# Side-chain requirements of a minibinder for a LON peptidase substrate-binding domain

A binder at this site has to cover nonpolar side chains spread over helices, strands and loops while accommodating the charged groups and exposed backbone among them. The target is a LON peptidase substrate-binding domain-containing protein from Pseudoalteromonas, and the sequence shown may be one domain of it. All structures and binding outcomes here are computed from models of the complex, not measured.

Target sequence: MIRALFPLPIFLLPGGVTRLRIFEPRYLSMVKHVLKNNCGFVLCVYQKDTIHNVPKRGAYVNIVDFNQDESGQLLIDVVAECLVNIEEVWVDADNLRQGRVARIESPLWNIDENNDEGIDEHLREALKRVHAANPELSALYPSKQYSDPVWVASRWLEILPVSIKQKENTLHLQHFEQIRDFLHTLINPN

Starting binder: MLIFFIPEGDEDDELYRELMRVLERMQRALKNGNLEEFAKAFKEYLRLFEEYLERHGFRIFRRR

In silico complex, binder last:
Amino acid sequence: MIRALFPLPIFLLPGGVTRLRIFEPRYLSMVKHVLKNNCGFVLCVYQKDTIHNVPKRGAYVNIVDFNQDESGQLLIDVVAECLVNIEEVWVDADNLRQGRVARIESPLWNIDENNDEGIDEHLREALKRVHAANPELSALYPSKQYSDPVWVASRWLEILPVSIKQKENTLHLQHFEQIRDFLHTLINPN
Amino acid sequence: MLIFFIPEGDEDDELYRELMRVLERMQRALKNGNLEEFAKAFKEYLRLFEEYLERHGFRIFRRR
């Protein structure tokens, strides 16, 4: 499928929500087109050493809310539906990046139903405390899927104080236990 | 902007140094299990990070 690409220094996983400030005419036009055609666009991490500064992977997002800031600039809330591979990139007549993208249908990490349950509970309860202490972050997720271990891990990865490279490396891990173990190295139960 | 990453920056940039100090607060808070301090520091980091992106216009990623 062909979709507009929006390169930003943002790491976002499926189910993740972010608010974007839209002020450039090309991106205002993108938002109008996305709404008219009832489709999404691709958020991707800005990458210096690639054609048009576009990486090989991005998050396919849908607009779920609109607001304005105090200066009248458009704010949009977007939610990531899935990850996509970015296979071809060009710039259109409006100087907007466009790409041929393909949905990644595989799960982020494989879950073995025989996983140790004690460690997941701790990460879940810790995330609840973070949300309770940060109402603005909590408000992004009116439906909090704390019972879904992939949701919990994804929300942690989005906010953890580690590099984008380290976050992206977790997407190469095969088993969910490896993600859980990585998170436990950073988040002390005590 | 409510999603977070750590920029690569210049140690001579005062705003970058402040970002790194707040980042260290977040890391220490997680290690110590002080999730309330983590959430507070995270809010401050996001404010500073937005200011950093506005000042640098994403150029810290354009050259690499």

The 64-residue binder meets the target through an N-terminal loop, two helices and a C-terminal loop. Each mutant is built on, and compared with, the best design so far, called the parent sequence. Swaps always refer to binder residues.

## 1. M1A

Following M1A, the binder is predicted to bind about as tightly as the parent sequence. Its N-terminal Met1 only grazes target Ile10 and Arg19, and alanine grazes Arg19 alone, so little packing is at stake. The pose shifts, and binder Leu2 gains a backbone hydrogen bond to target Thr18. The swap is not kept.

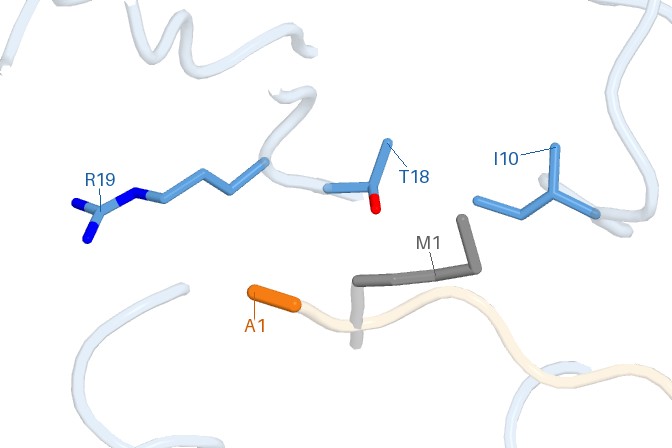
M1A near target Ile10, Thr18 and Arg19, with the old side chain gray, the new one orange and target residues blue. Dashes in these pictures mark polar contacts in a single prediction; the discussion ignores those that don't recur across predictions.

## 2. F4N

With F4N in place, modelled binding is about the same. Phe4, in the N-terminal loop, rests on target Ile159, Leu160 and Pro161. Asparagine instead lies against target Glu158 and makes a backbone hydrogen bond to Lys167, which may offset the lost nonpolar contact. Phe4 stays.

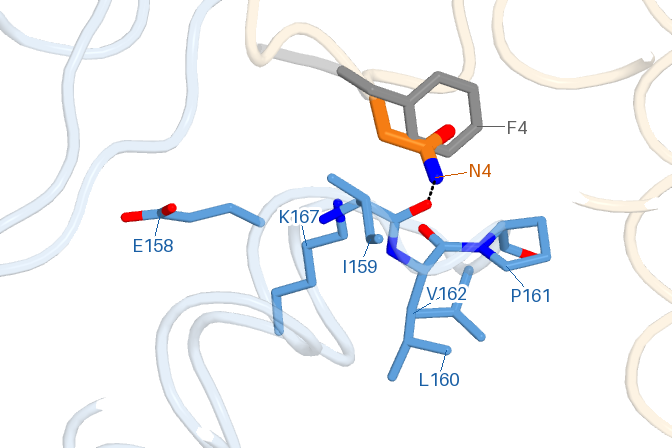
F4N with target Glu158 to Val162 and Lys167.

## 3. L30Y

L30Y makes predicted binding drop sharply. In the parent sequence, Leu30 of helix 1 sits against target Trp156 and Pro161, and its backbone hydrogen-bonds to that of Asn188. The mutant cannot be placed reliably on the target. A long, rigid phenol probably does not fit the space that leucine fills, and the swap is discarded.

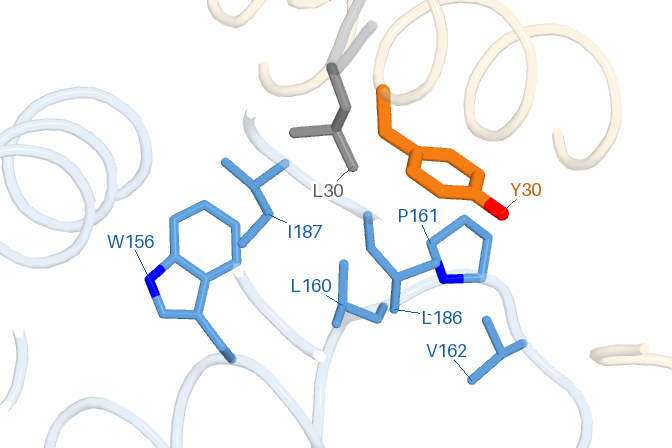
L30Y with target Trp156, Leu160, Pro161, Val162, Leu186 and Ile187.

## 4. F5D

With F5D, the binder is expected to bind more avidly. Phe5, in the N-terminal loop, contacts target Pro9 and Ile164. Aspartate gives up Pro9, still touches Ile164 and forms a hydrogen bond to its backbone. A carboxylate is a good partner for an exposed backbone amide, and that pairing appears to be worth more here than the ring. This mutant becomes the parent sequence.

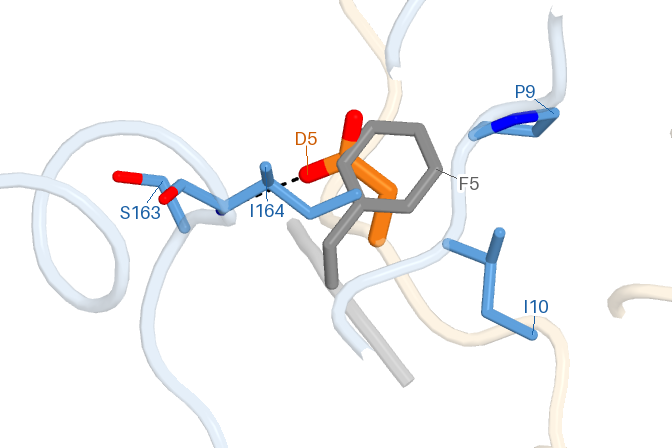
F5D with target Pro9, Ile10, Ser163 and Ile164.

## 5. K31A+F38K

On the modelled evidence, K31A+F38K is a large loss for binding. Lys31 of helix 1 makes a backbone hydrogen bond to target Asn188, while Phe38 of helix 2 covers target Val130, Trp156, Ile159 and Pro161. No dependable pose emerges for the mutant. Burying a lysine charge in that nonpolar patch is a plausible cause, but the two swaps are not separated here. Neither is kept.

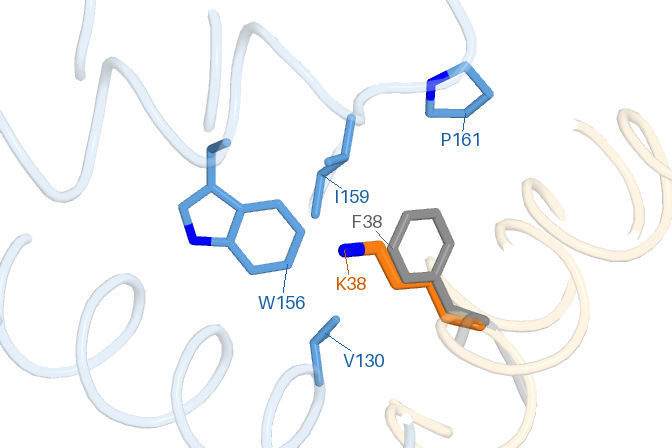
F38K, laid onto the earlier design's pose, with target Val130, Trp156, Ile159 and Pro161.

## 6. E54Q

Following E54Q, predicted binding matches that of the parent sequence. Glu54 of helix 2 forms a salt bridge with target Arg21, whereas neutral glutamine only brushes it. This ion pair seems to add little, perhaps because water competes for both charges. Glu54 is retained.

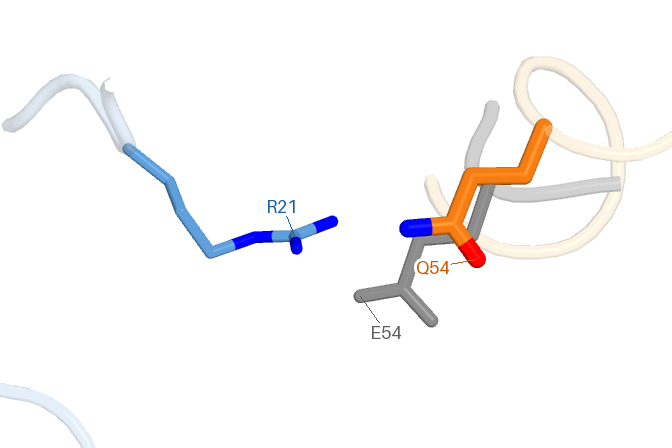
E54Q beside target Arg21.

## 7. F4L+L30A

With F4L+L30A in place, computed binding is weaker. Binder Phe4 touches target Pro161, but leucine there finds no lasting partner. In helix 1, Ala30 keeps the backbone bond to target Asn188 and loses the contacts of Leu30 with Trp156, Pro161 and Ile187. Both swaps remove nonpolar contact, so neither can be assigned the loss alone. The parent sequence stands.

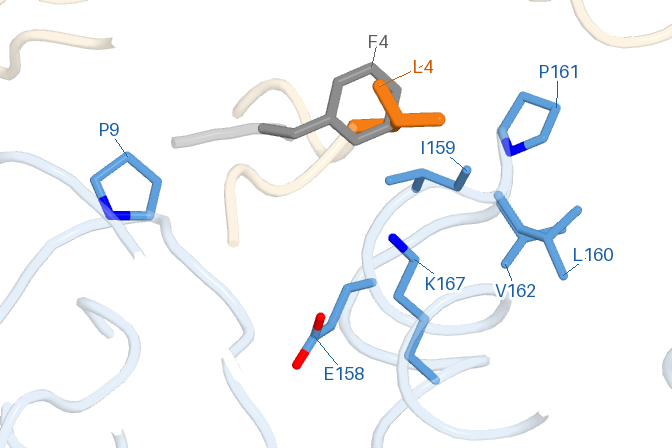
F4L with target Pro9, Glu158 to Val162 and Lys167.

## 8. F38I

F38I lowers predicted binding steeply. Phe38 of helix 2 spans target Val130, Trp156, Ile159 and Pro161, and with isoleucine the complex has no reliable pose. Together with the earlier lysine mutant, this suggests that the patch needs the reach and flat face of the ring, and that being hydrophobic is not enough. Phe38 stays.

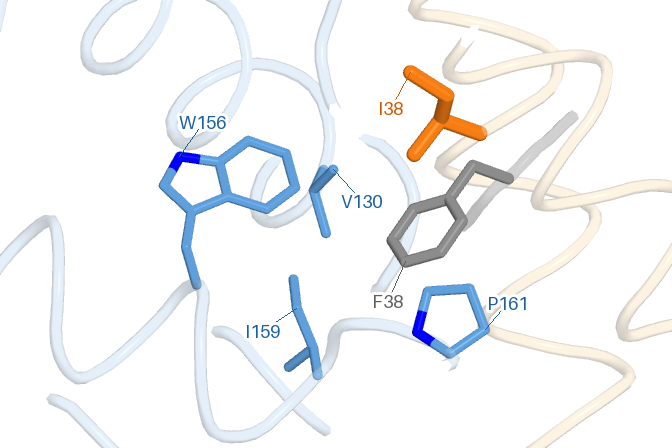
F38I with target Val130, Trp156, Ile159 and Pro161.

## 9. I60R

With I60R, the model expects the binder to hold the target more avidly. Position 60, in the C-terminal loop, only skims target Tyr46 with either side chain. Nearby, binder Phe58 gains contact with target Pro9. Arginine may suit an exposed position better or help settle the loop, but its own contacts do not explain the gain. The swap is carried forward with F5D.

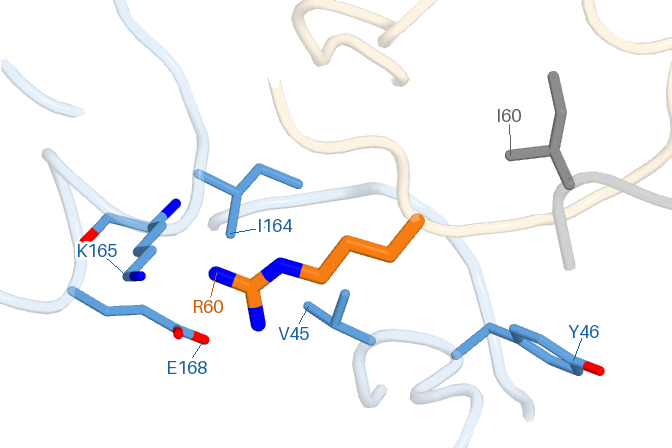
I60R, with the old binder laid onto the new pose, near target Val45, Tyr46, Ile164, Lys165 and Glu168.

## 10. I6N

In the model, I6N is a loss for binding. Ile6, in the N-terminal loop, lies against target Val162 and Ser163, while asparagine makes no persistent contact. The pose shifts, costing the backbone bonds from binder Leu2 to target Thr18 and from binder Phe4 to target Pro9. New contacts, including a salt bridge from binder Glu8 to target Lys48, apparently do not compensate. Ile6 may help anchor the loop, and it is retained.

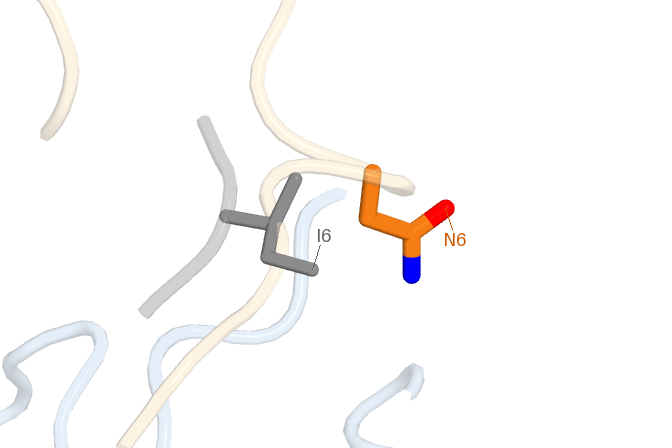
I6N, with the old binder laid onto the new pose and no target residue close enough to be drawn.

## 11. R59D

Following R59D, the binder is predicted to bind as tightly as before. Arg59, in the C-terminal loop, has no stable partner on the target, and aspartate only just reaches target Tyr46. Tolerance of a charge reversal fits a position largely outside the interface. The swap is not adopted.

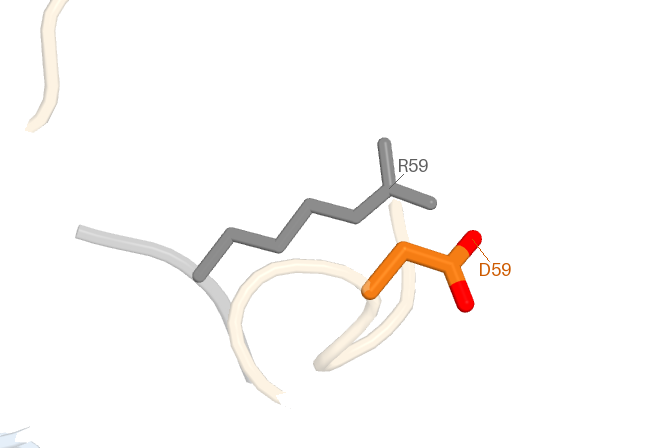
R59D, with the old binder laid onto the new pose and no target residue near enough to appear.

## 12. L35F+L53I

With L35F+L53I in place, predicted binding is stronger. Both positions are in helix 2. Leu35 contacts target Ala126, Arg129 and Val130, and phenylalanine keeps these while extending to Trp156 and Ile187. Leu53 touches target Pro9, a contact that isoleucine gives up. The N-terminal loop also trades some contacts for others. Wider coverage by the ring is an attractive explanation, although neither swap is tested alone. Both enter the parent sequence.

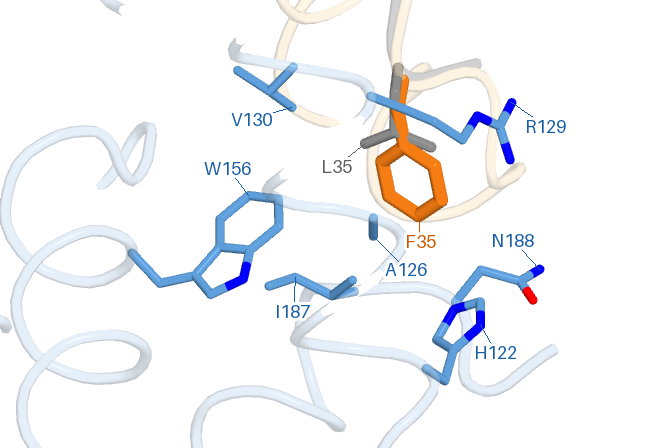
L35F with target His122, Ala126, Arg129, Val130, Trp156, Ile187 and Asn188.

## 13. L30A

L30A makes binding fall steeply in the model. Alanine again preserves the backbone bond to target Asn188 but leaves Trp156, Pro161 and Ile187 without the leucine side chain. Binder Phe38 picks up target Trp156, evidently without making up the difference. Since tyrosine also fares badly, this helix 1 position appears to need a side chain close to leucine in size and shape. Leu30 stays.

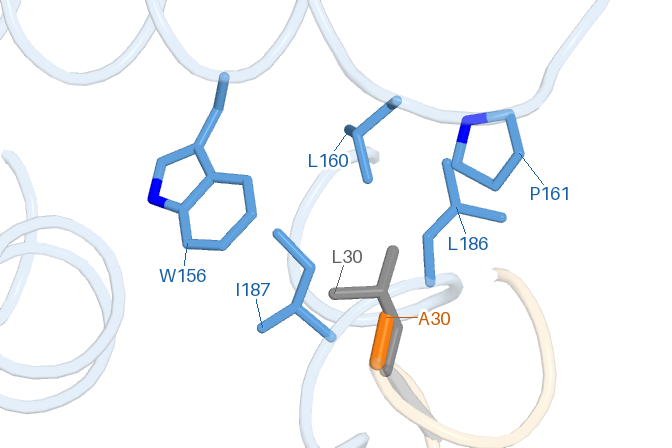
L30A with target Trp156, Leu160, Pro161, Leu186 and Ile187.

## 14. L23A

With L23A, the binder is expected to bind far less avidly. Leu23 of helix 1 presses on target Pro161, which alanine scarcely reaches. The N-terminal loop rearranges too, with binder Leu2 leaving target Leu140 and binder Ile3 moving from target Pro9 and Leu20 to Glu158. Leu23 may therefore both enclose the proline and support the neighbouring loop. The swap is dropped.

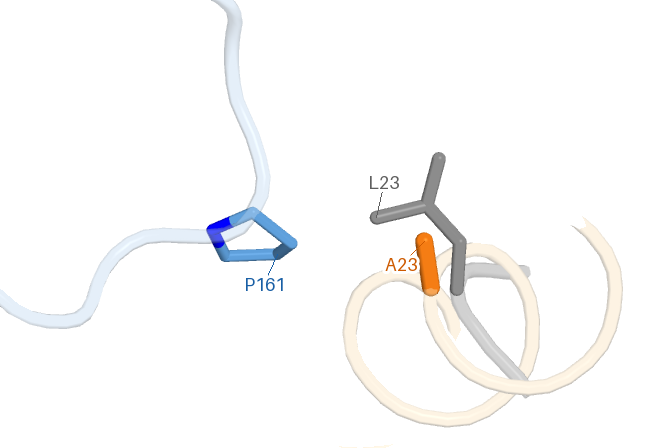
L23A beside target Pro161.

## 15. I6V

By prediction, I6V is a loss for binding. Valine, one methylene shorter, still touches target Val162 and Ser163, so the local contacts do not account for the result. Along the same loop, binder Met1 loses target Glu136 and binder Phe4 loses target Ile159, while Leu2 gains a backbone bond. As with asparagine, the loop may sit less well without isoleucine. The parent sequence is unchanged.

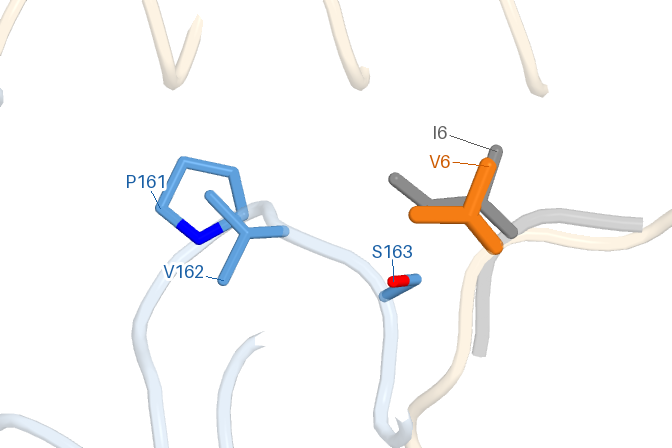
I6V with target Pro161, Val162 and Ser163.

## 16. I6V+N32S

Following I6V+N32S, the binder is predicted to bind less tightly. Here Val6 fails to hold the contacts of Ile6 with target Val162 and Ser163, and binder Met1 loses target Thr18, Glu136 and Leu137. Position 32, at the end of helix 1, only brushes target Asn188 as either asparagine or serine. I6V is unfavorable alone and could account for the outcome. Neither swap is kept.

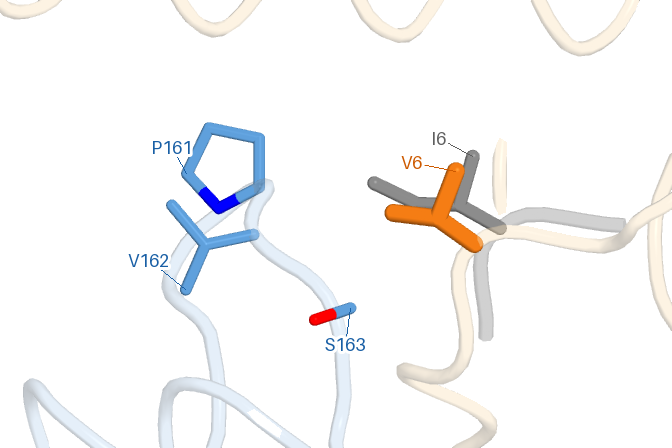
I6V, from I6V+N32S, with target Pro161, Val162 and Ser163.

## 17. I6V+K31A

With I6V+K31A in place, modelled binding is weaker. Val6 again lacks the hold of Ile6 on target Val162 and Ser163, and binder Met1 leaves target Glu136, Leu137 and Leu140. Ala31 preserves the hydrogen bond to target Asn188, as expected for a bond made through the binder's backbone. The result resembles I6V alone, so any effect of K31A is unresolved. The mutant is set aside.

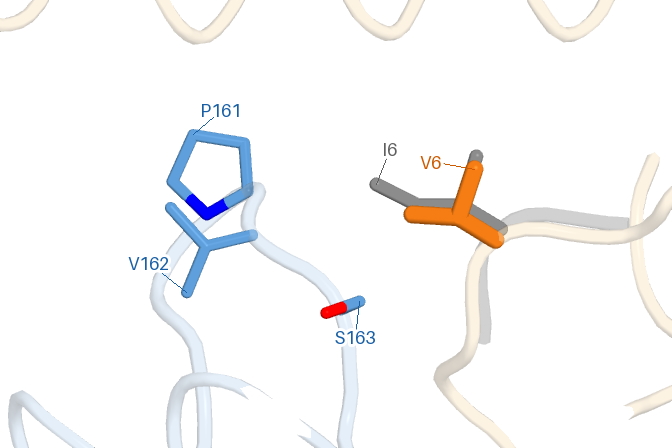
I6V, from I6V+K31A, with target Pro161, Val162 and Ser163.

## 18. L2A+K31A

L2A+K31A reduces predicted binding. Leu2, in the N-terminal loop, nestles against target Thr18 and Leu140, whereas alanine makes only glancing contacts, including with Ile10, Val17 and Glu158. Binder Ile3 loses target Leu20, and binder Phe4 loses target Ile159 and its backbone bond to Pro9. Ala31 keeps its bond to target Asn188. This points toward a loosened loop, although L2A is not isolated. Neither swap is kept.

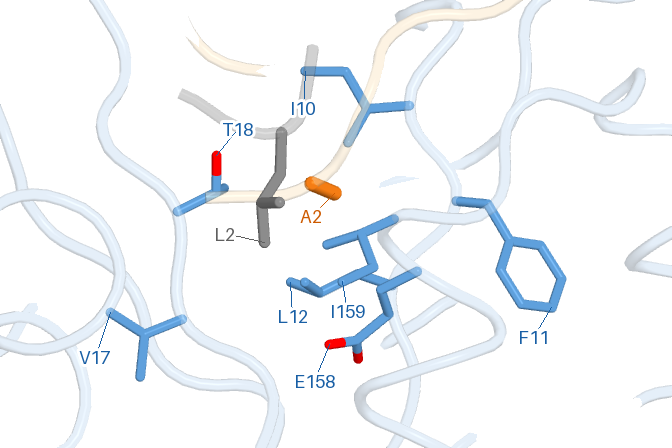
L2A with target Ile10, Phe11, Leu12, Val17, Thr18, Glu158 and Ile159.

## The final design and what the target favors

The best design overall is mutant 12, which carries F5D+L35F+L53I+I60R. It is predicted to bind far better than the starting binder, and its interface is modelled with confidence.

Final binder: MLIFDIPEGDEDDELYRELMRVLERMQRALKNGNFEEFAKAFKEYLRLFEEYIERHGFRRFRRR

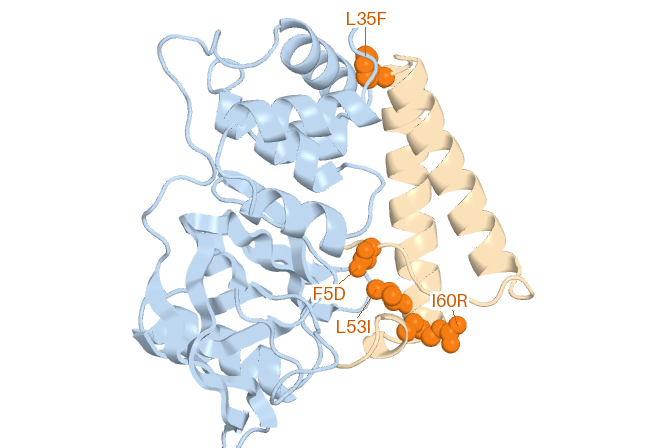
The final complex, with the target pale blue, the binder pale orange and side chains that differ from the start as orange spheres.

The predictions favor close nonpolar packing around target Pro161, Trp156, Ile159 and Val130. Binder positions 23, 30 and 38 carry this core, with leucine preferred at the first two and phenylalanine at the third. Phenylalanine at 35 extends the coverage to target Ile187, though its benefit is seen only together with L53I.

In the binder's N-terminal loop, the models favor aspartate at 5 to meet the backbone of target Ile164, isoleucine at 6 against Val162 and Ser163 and, less certainly, leucine at 2. Arginine is preferred to isoleucine at 60 for reasons the contacts leave open. Positions 1, 4, 54 and 59 each tolerate the single swap tried there.

The changes to avoid, by prediction, are shortening Leu23, Leu30 or Ile6, placing tyrosine at 30 or asparagine at 6, and replacing the ring at 38 with a smaller or charged side chain.